Target, cell division protein ZapA from Ferrimonas: MSPNTIEITLLERVYTVACPPGEEATLQQVAHQLNKRFLELKQRNALLSIDQLAVMASLNLTHELMSLEARTAREAQERTKKIQALENAIEQALCKRELKQPKWVESGSESQ

Starting antibody Fv: VH: QVQLQQSDAELVKPGASVKISCKASGYTFNDFNLHWVKQKPEQGLEWIGYIDAEDGSTKYNEKFKGKATLTADKSSSTAYMQLNSLTSEDSAVYFCKMGVLDYWGQGTTLTVSS VL: DIVMTQSQKFMSTSLGNRVSVTCKASQNVYYYLAWFQQKPGQSPKTLIYSLDTRASGVPDRFTGSGSGTDFTLTINNVQSEDLAEYFCQQDKSTPLTFGGGTKLEIK

Predicted structure:
């Protein structure tokens, strides 16, 4: 038996949703944020139906998610570029050092 | 512009019934519950109940079951509250209110004469 | 029934001050809390719903906060037009219930 559910209210509609034990406060916070989006949309246009509010909120959330994913990907690419640049600099230093060692003794100086 | 326009003040005799109206405009009437609230100066605000304008279903505060009957007419965007078997305890201002929007009706004063 | 308690029935303040109206629920109402303002001779007006969402046209000097059972309406920079009674209400479960109200006087 799995009575792990909680009731949330969005624009006076009560929904029974699955809720893992210990996640009740988190789920209520998520519901609170979603309801806030509904209320803000409704205040801007009182003629919006509940169905239209759900679609508009979903589109806004999807757009925000896609924007976040794009920003995260760009940040990951920038970190990768920095790591590669560091690896290349290290390889250049190592290669330069190997060429000087086999040929002749040049004052023992090592570039760093 | 969202508006809730209530019917005029009533002066009635004990034992009578009264029907208060609340006409809505400026929003999608069927999407939201319409609530009714009683206010007496010394007792504050009491929630009476609501009606779902879409299907006519109601929810009542137990205190007002048998006292209040809520109905709605979708074609006129008007909700009604009937109060029965009136006594002096029913003398109050009655408000209608949309459940999710910021609007209250102007109030309807009911005076039950002795 | 969820009992909503506003322990301060009267508050007095001066223009420009900050005032806090408190409200306590007898059980957890999560974020299902609203605040109303009622000026003398007028119907109530919604200030805050869903804990902290200001209604349209409400100045940002009004803020709602709290969680669970303890809630606060904060009025910053109190103005003369803030002379009113303030009520909290829970809408977590029926019957919906109101606090007893707090009357704010402006000196």
């Amino acid at each position: 038996m799995s009575p792990n559910t909680i009731e949330i209210t969005l624009l006076e509609r009560v929904y029974t949703v699955a809720c893992p034990p210990g996640e009740e406060a988190t789920l209520q916070q998520v519901a609170h944020q979603l309801n806030k989006r509904f209320l803000e949309l409704k205040q801007r246009n009182a003629l919006l139906s509940i169905d239209q509010l759900a679609v508009m909120a979903s589109l806004n959330l999807t757009h925000e998610l896609m924007s976040l994913e794009a920003r995260t990907a760009r940040e990951a690419q920038e970190r990768t570029k920095k790591i590669q640049a560091l690896e290349n600099a290290i390889e250049q230093a190592l290669c330069k050092r190997e060429l000087k060692q086999p040929k002749w003794v040049e004052s023992g100086s090592e570039s760093q | 512009q969202v508006q809730l326009q209530q019917s005029d003040a009533e002066l009635v005799k004990p034992g009578a019934s009264v029907k208060i109206s609340c006409k809505a405009s400026g929003y999608t009437f069927n999407d939201f519950n319409l609530h009714w609230v009683k206010q007496k100066p010394e007792q504050g605000l009491e929630w009476i109940g609501y009606i779902d304008a879409e299907d006519g279903s109601t929810k009542y505060n137990e205190k007002f079951k048998g006292k209040a009957t809520l109905t709605a007419d979708k074609s006129s965007s008007t909700a009604y509250m009937q109060l029965n078997s009136l006594t002096s305890e029913d003398s109050a201002v009655y408000f209608c209110k949309m459940g999710v929007l910021d609007y209250w009706g102007q109030g309807t004063t009911l005076t039950v004469s002795s | 029934d969820i009992v909503m308690t506003q322990s301060q029935k009267f508050m007095s303040t001066s223009l420009g001050n900050r005032v806090s109206v408190t409200c306590k629920a007898s059980q957890n109402v999560y974020y299902y809390l609203a605040w109303f303002q009622q000026k003398p001779g007028q119907s109530p007006k919604t200030l805050i719903y869903s804990l902290d969402t200001r209604a349209s046209g409400v100045p940002d000097r009004f803020t709602g906060s709290g969680s669970g059972t303890d809630f606060t309406l904060t009025i910053n920079n109190v103005q003369s037009e803030d002379l009113a009674e303030y009520f909290c209400q829970q809408d977590k479960s029926t019957p919906l219930t109101f606090g007893g109200g707090t009357k704010l006087e402006i000196k």

The site ran from a ZapA strand and loop (T9 to R13), along a helix (Q28 to Q43), to the stretch from A46 to I50. The light chain covered much of the helix, while the heavy chain met L11 to R13 and the region from K42 onward. Binder residues carry H: or L: and are numbered sequentially along each chain; target residues have no prefix. Nothing was measured in a lab: every structure and effect here was computed.

The first step combined H:V100A+L:Y32W. The valine had packed on L11 and E12, while the tyrosine lay against T9 and hydrogen-bonded to its backbone and to Q28. The predicted effect was negative, and no reliable binding arrangement emerged. Lost nonpolar packing or a poorly fitting indole could have been responsible.

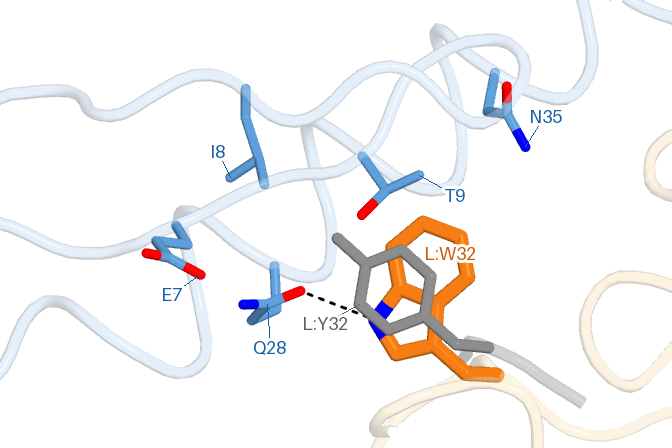
L:Y32W near E7, I8, T9, Q28 and N35, with the old side chain gray, the new one orange and target residues blue. These views use one predicted model apiece and draw its polar contacts as dashes; only those that persist from model to model count as bonds in the text.

H:G26D replaced a CDR-H1 glycine that only grazed A46 and L47. Predicted affinity was essentially unchanged. The aspartate and H:T28 both settled against L47, but the L:S56 backbone lost its hydrogen bond to Q43, so the changes may have cancelled.

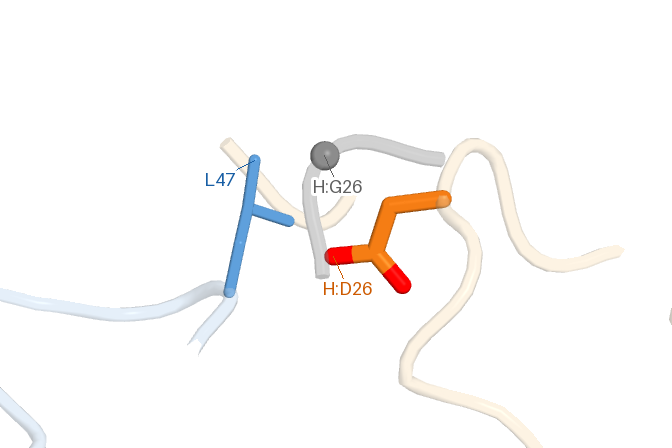
H:G26D beside L47.

L:Y32D+L:T53D exchanged the tyrosine bridging T9 and Q28, along with a CDR-L2 threonine that brushed K36 and Q43. The predicted effect was neutral. L:D32 made no lasting contact, whereas L:D53 formed a salt bridge with K36, albeit near the like-charged E40, and H:T28 gained a hydrogen bond to K42. These additions may have offset the missing tyrosine.

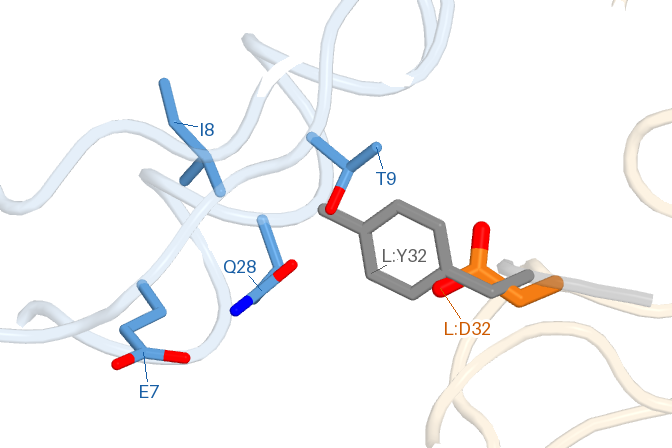
L:Y32D with E7, I8, T9 and Q28.

The same two residues, one bonded to T9 and Q28 and the other skimming K36 and Q43, became L:Y32H+L:T53R. This gave a predicted loss, with the complex too uncertain to assign contacts. Arginine near K36 might have been repelled, or the tyrosine's removal might have gone uncompensated this time.

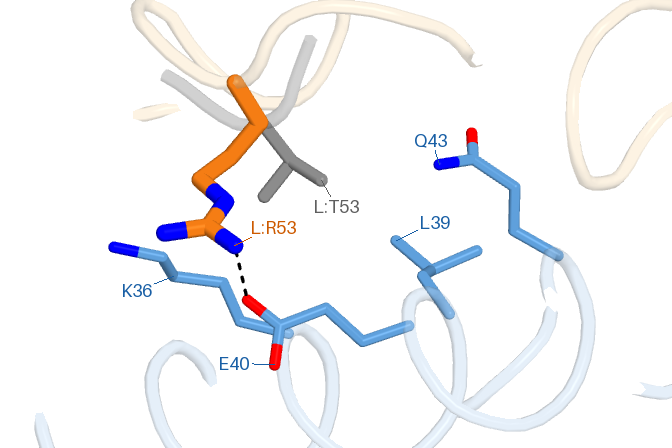
L:T53R among K36, L39, E40 and Q43.

L:Y31T+L:L51M altered a tyrosine spread over Q28, Q29 and H32 and a leucine resting on H32. The pair was expected to reduce affinity. No trustworthy placement was found, perhaps because a small threonine could not cover the helix as the ring had, although the methionine may have contributed.

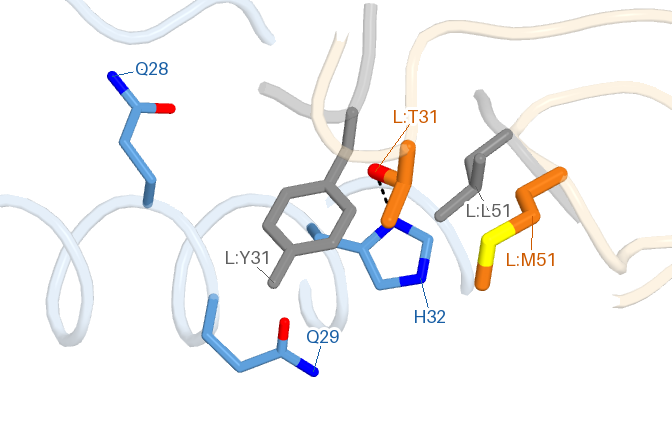
L:Y31T+L:L51M facing Q28, Q29 and H32.

L:Y30W changed a CDR-L1 tyrosine that packed only on Q28. The result was a predicted gain, and this design became the baseline. Tryptophan kept Q28 and also reached E24 and A25, suggesting that its larger ring covered helix surface the tyrosine had left exposed.

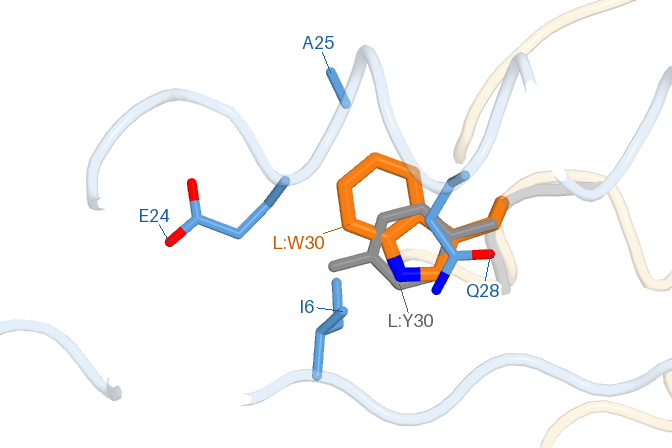
L:Y30W with I6, E24, A25 and Q28.

L:T53I returned to the threonine at the fringe of K36 and Q43. Predicted affinity held level, so the swap was dropped. Isoleucine packed on K36, but contact with a flexible lysine probably offered little.

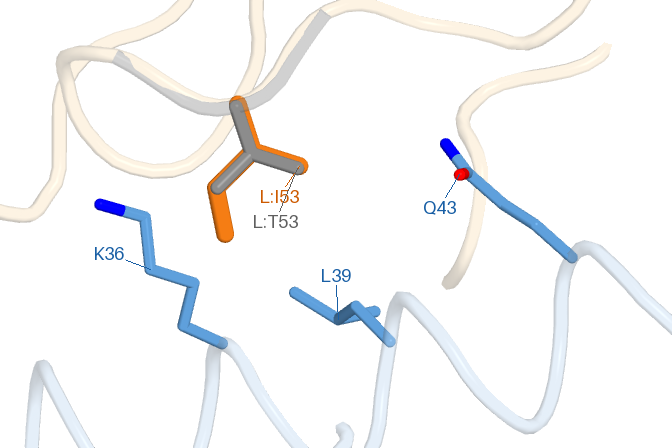
L:T53I near K36, L39 and Q43.

L:S56M lengthened a CDR-L2 serine that now scarcely met Q43. Neither a gain nor a loss was predicted. Methionine packed on Q43 and hydrogen-bonded to it through its backbone, while the H:D31 backbone lost its bond to R13, possibly an even trade.

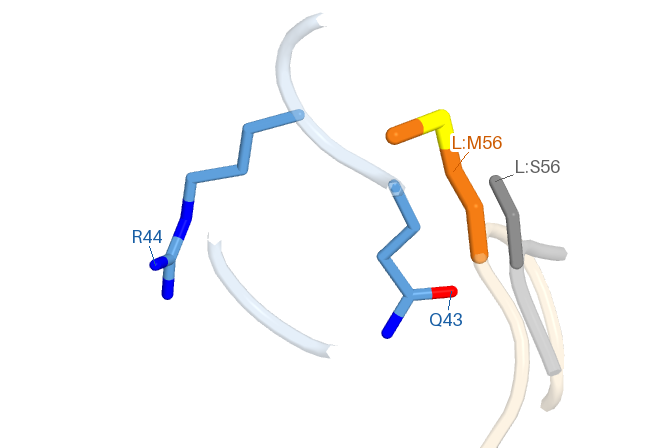
L:S56M beside Q43 and R44.

In CDR-H3, H:L101F replaced a leucine lying on L39 and K42. The predicted effect was negligible. The ring added Q43, but H:Y27 came away from A46 and H:V100 from L11. The extra bulk seemed to redistribute packing without improving it.

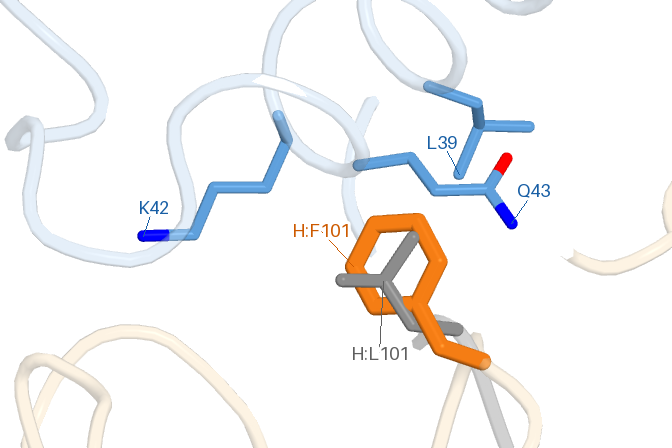
H:L101F against L39, K42 and Q43.

H:V100L+L:W30Y enlarged the valine on L11 and E12 and reverted the tryptophan spanning E24, A25 and Q28. A predicted loss followed. Leucine kept E12 but traded L11 for L39, and the tyrosine again reached only Q28. The reversion could have explained this by itself, leaving the leucine's role uncertain.

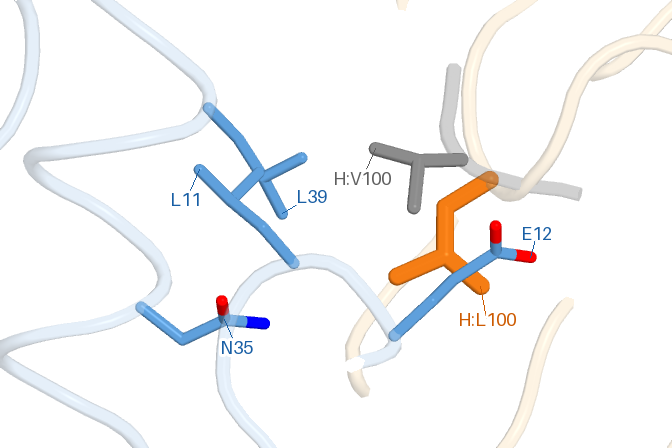
H:V100L with L11, E12, N35 and L39.

L:S50T added a methyl group to a CDR-L2 serine hydrogen-bonded to H32. Affinity was expected to stay about the same. Threonine gave up that bond and packed on L39, and the H:D31 backbone bond to R13 disappeared. The nonpolar contact may have roughly repaid the polar losses.

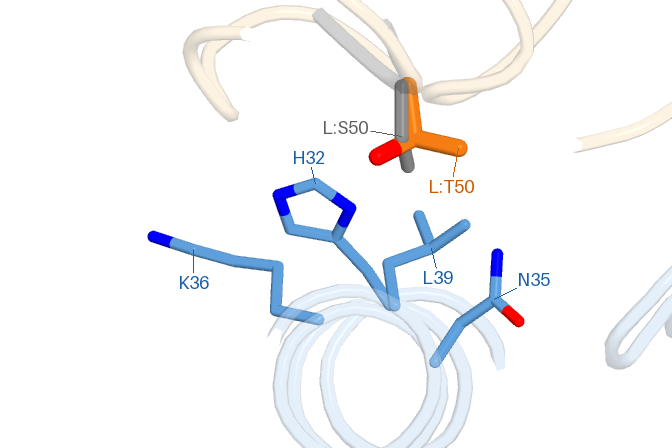
L:S50T among H32, N35, K36 and L39.

L:S50T+L:R54E again replaced the serine bonded to H32, together with an arginine whose backbone bonded to Q43. The predicted effect was again neutral. Threonine met L39 and the glutamate hardly reached Q43, while H:D31 gained packing on S49 and a bond to the I50 backbone. The charge reversal probably mattered little because the arginine's contact had come from its main chain.

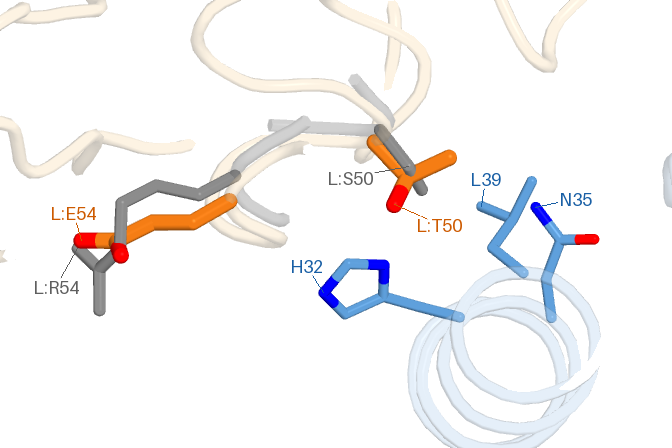
L:S50T+L:R54E with H32, N35 and L39.

L:W30H+L:Y31S shrank the neighboring rings that together covered E24, A25, Q28, Q29 and H32. These swaps were expected to reduce affinity, and the binder's position could not be modelled reliably. Stripping so much surface from CDR-L1 was a plausible cause, though neither swap was tried alone.

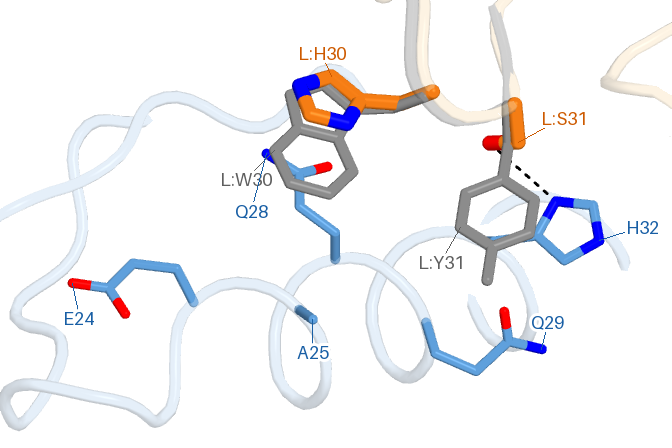
L:W30H+L:Y31S near E24, A25, Q28, Q29 and H32.

H:F32Q+L:Y49W changed a CDR-H1 phenylalanine on L11 and K42 and a framework tyrosine on L39 and Q43. The predicted effect was positive, and both swaps entered the baseline. Tryptophan kept L39 and Q43, while glutamine only brushed K42. H:Y27 gained packing on L47 and a bond to the A46 backbone, and H:H35 packed on E12. H:D31 lost its packing on I50 and its backbone bond to R13, and H:N33 its backbone bond to E12. Broader cover of L39 or a resettled CDR-H1 might have helped, but the two could not be separated.

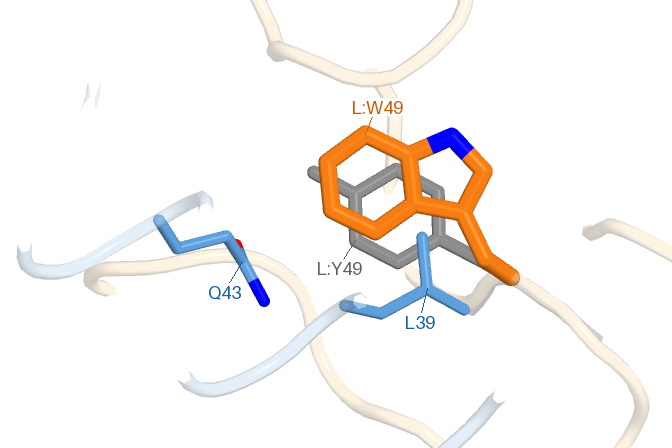
L:Y49W against L39 and Q43.

H:T28P+L:A55L replaced a CDR-H1 threonine that by then had no persistent contact and a CDR-L2 alanine at the edge of Q43. The pair was expected to enhance affinity and was carried forward. Proline only grazed L47, and leucine only grazed L39 and Q43. H:N33 packed on E12 and now bonded to it through its backbone instead of its side chain, and H:L101 took over L39 from H:V100, while H:H35 lost its packing on E12. The new side chains' contacts did not explain the result; loop stiffening or internal packing might have.

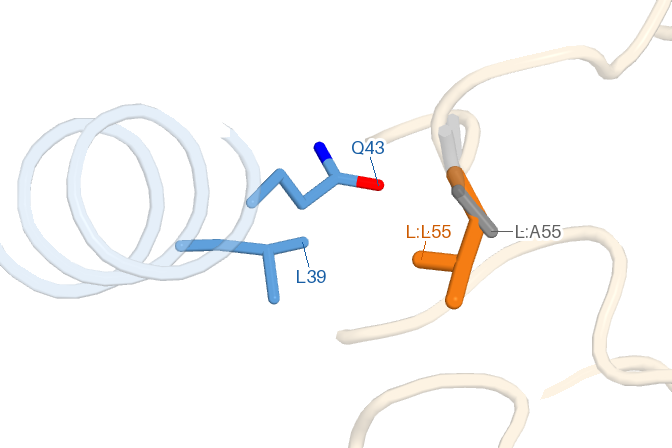
L:A55L near L39 and Q43.

The best design overall carried H:T28P+H:F32Q+L:Y30W+L:Y49W+L:A55L. It showed a large predicted gain over the start, with moderate confidence in its modelled interface.

Final Fv: VH: QVQLQQSDAELVKPGASVKISCKASGYPFNDQNLHWVKQKPEQGLEWIGYIDAEDGSTKYNEKFKGKATLTADKSSSTAYMQLNSLTSEDSAVYFCKMGVLDYWGQGTTLTVSS VL: DIVMTQSQKFMSTSLGNRVSVTCKASQNVWYYLAWFQQKPGQSPKTLIWSLDTRLSGVPDRFTGSGSGTDFTLTINNVQSEDLAEYFCQQDKSTPLTFGGGTKLEIK

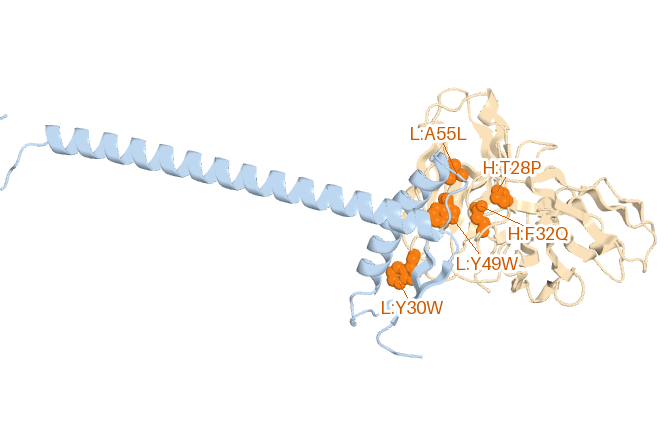
The whole final complex, with the target pale blue, the binder pale orange and side chains that differ from the start as orange spheres.

The predictions favored broad aromatic cover of the ZapA helix. The clearest case was tryptophan at L:30 over E24, A25 and Q28, beside tyrosine at L:31 over Q28, Q29 and H32. L:W49 ended up against L11, N35 and L39, though its support came only as a pair with H:Q32, just as H:P28 and L:L55 were supported only together. Medium nonpolar residues, H:V100 and H:L101, suited the stretch between L11 and K42.

Polar partners surrounded this packing in the final model. L:Y32 bonded to Q28 and the T9 backbone, L:S50 and L:D52 to H32, H:N33 and H:H35 to E12, and H:Y27 to K42 and the A46 backbone. H:D31 held the region around I50, and the aspartates L:D52 and H:D52 formed salt bridges with K36 and R13, respectively.

Larger side chains at H:26, H:101, L:53 or L:56 brought no predicted gain alone. On the evidence of paired swaps, the predictions favored keeping valine at H:100, and avoiding positive charge at L:53 near K36 and smaller residues at L:30 and L:31.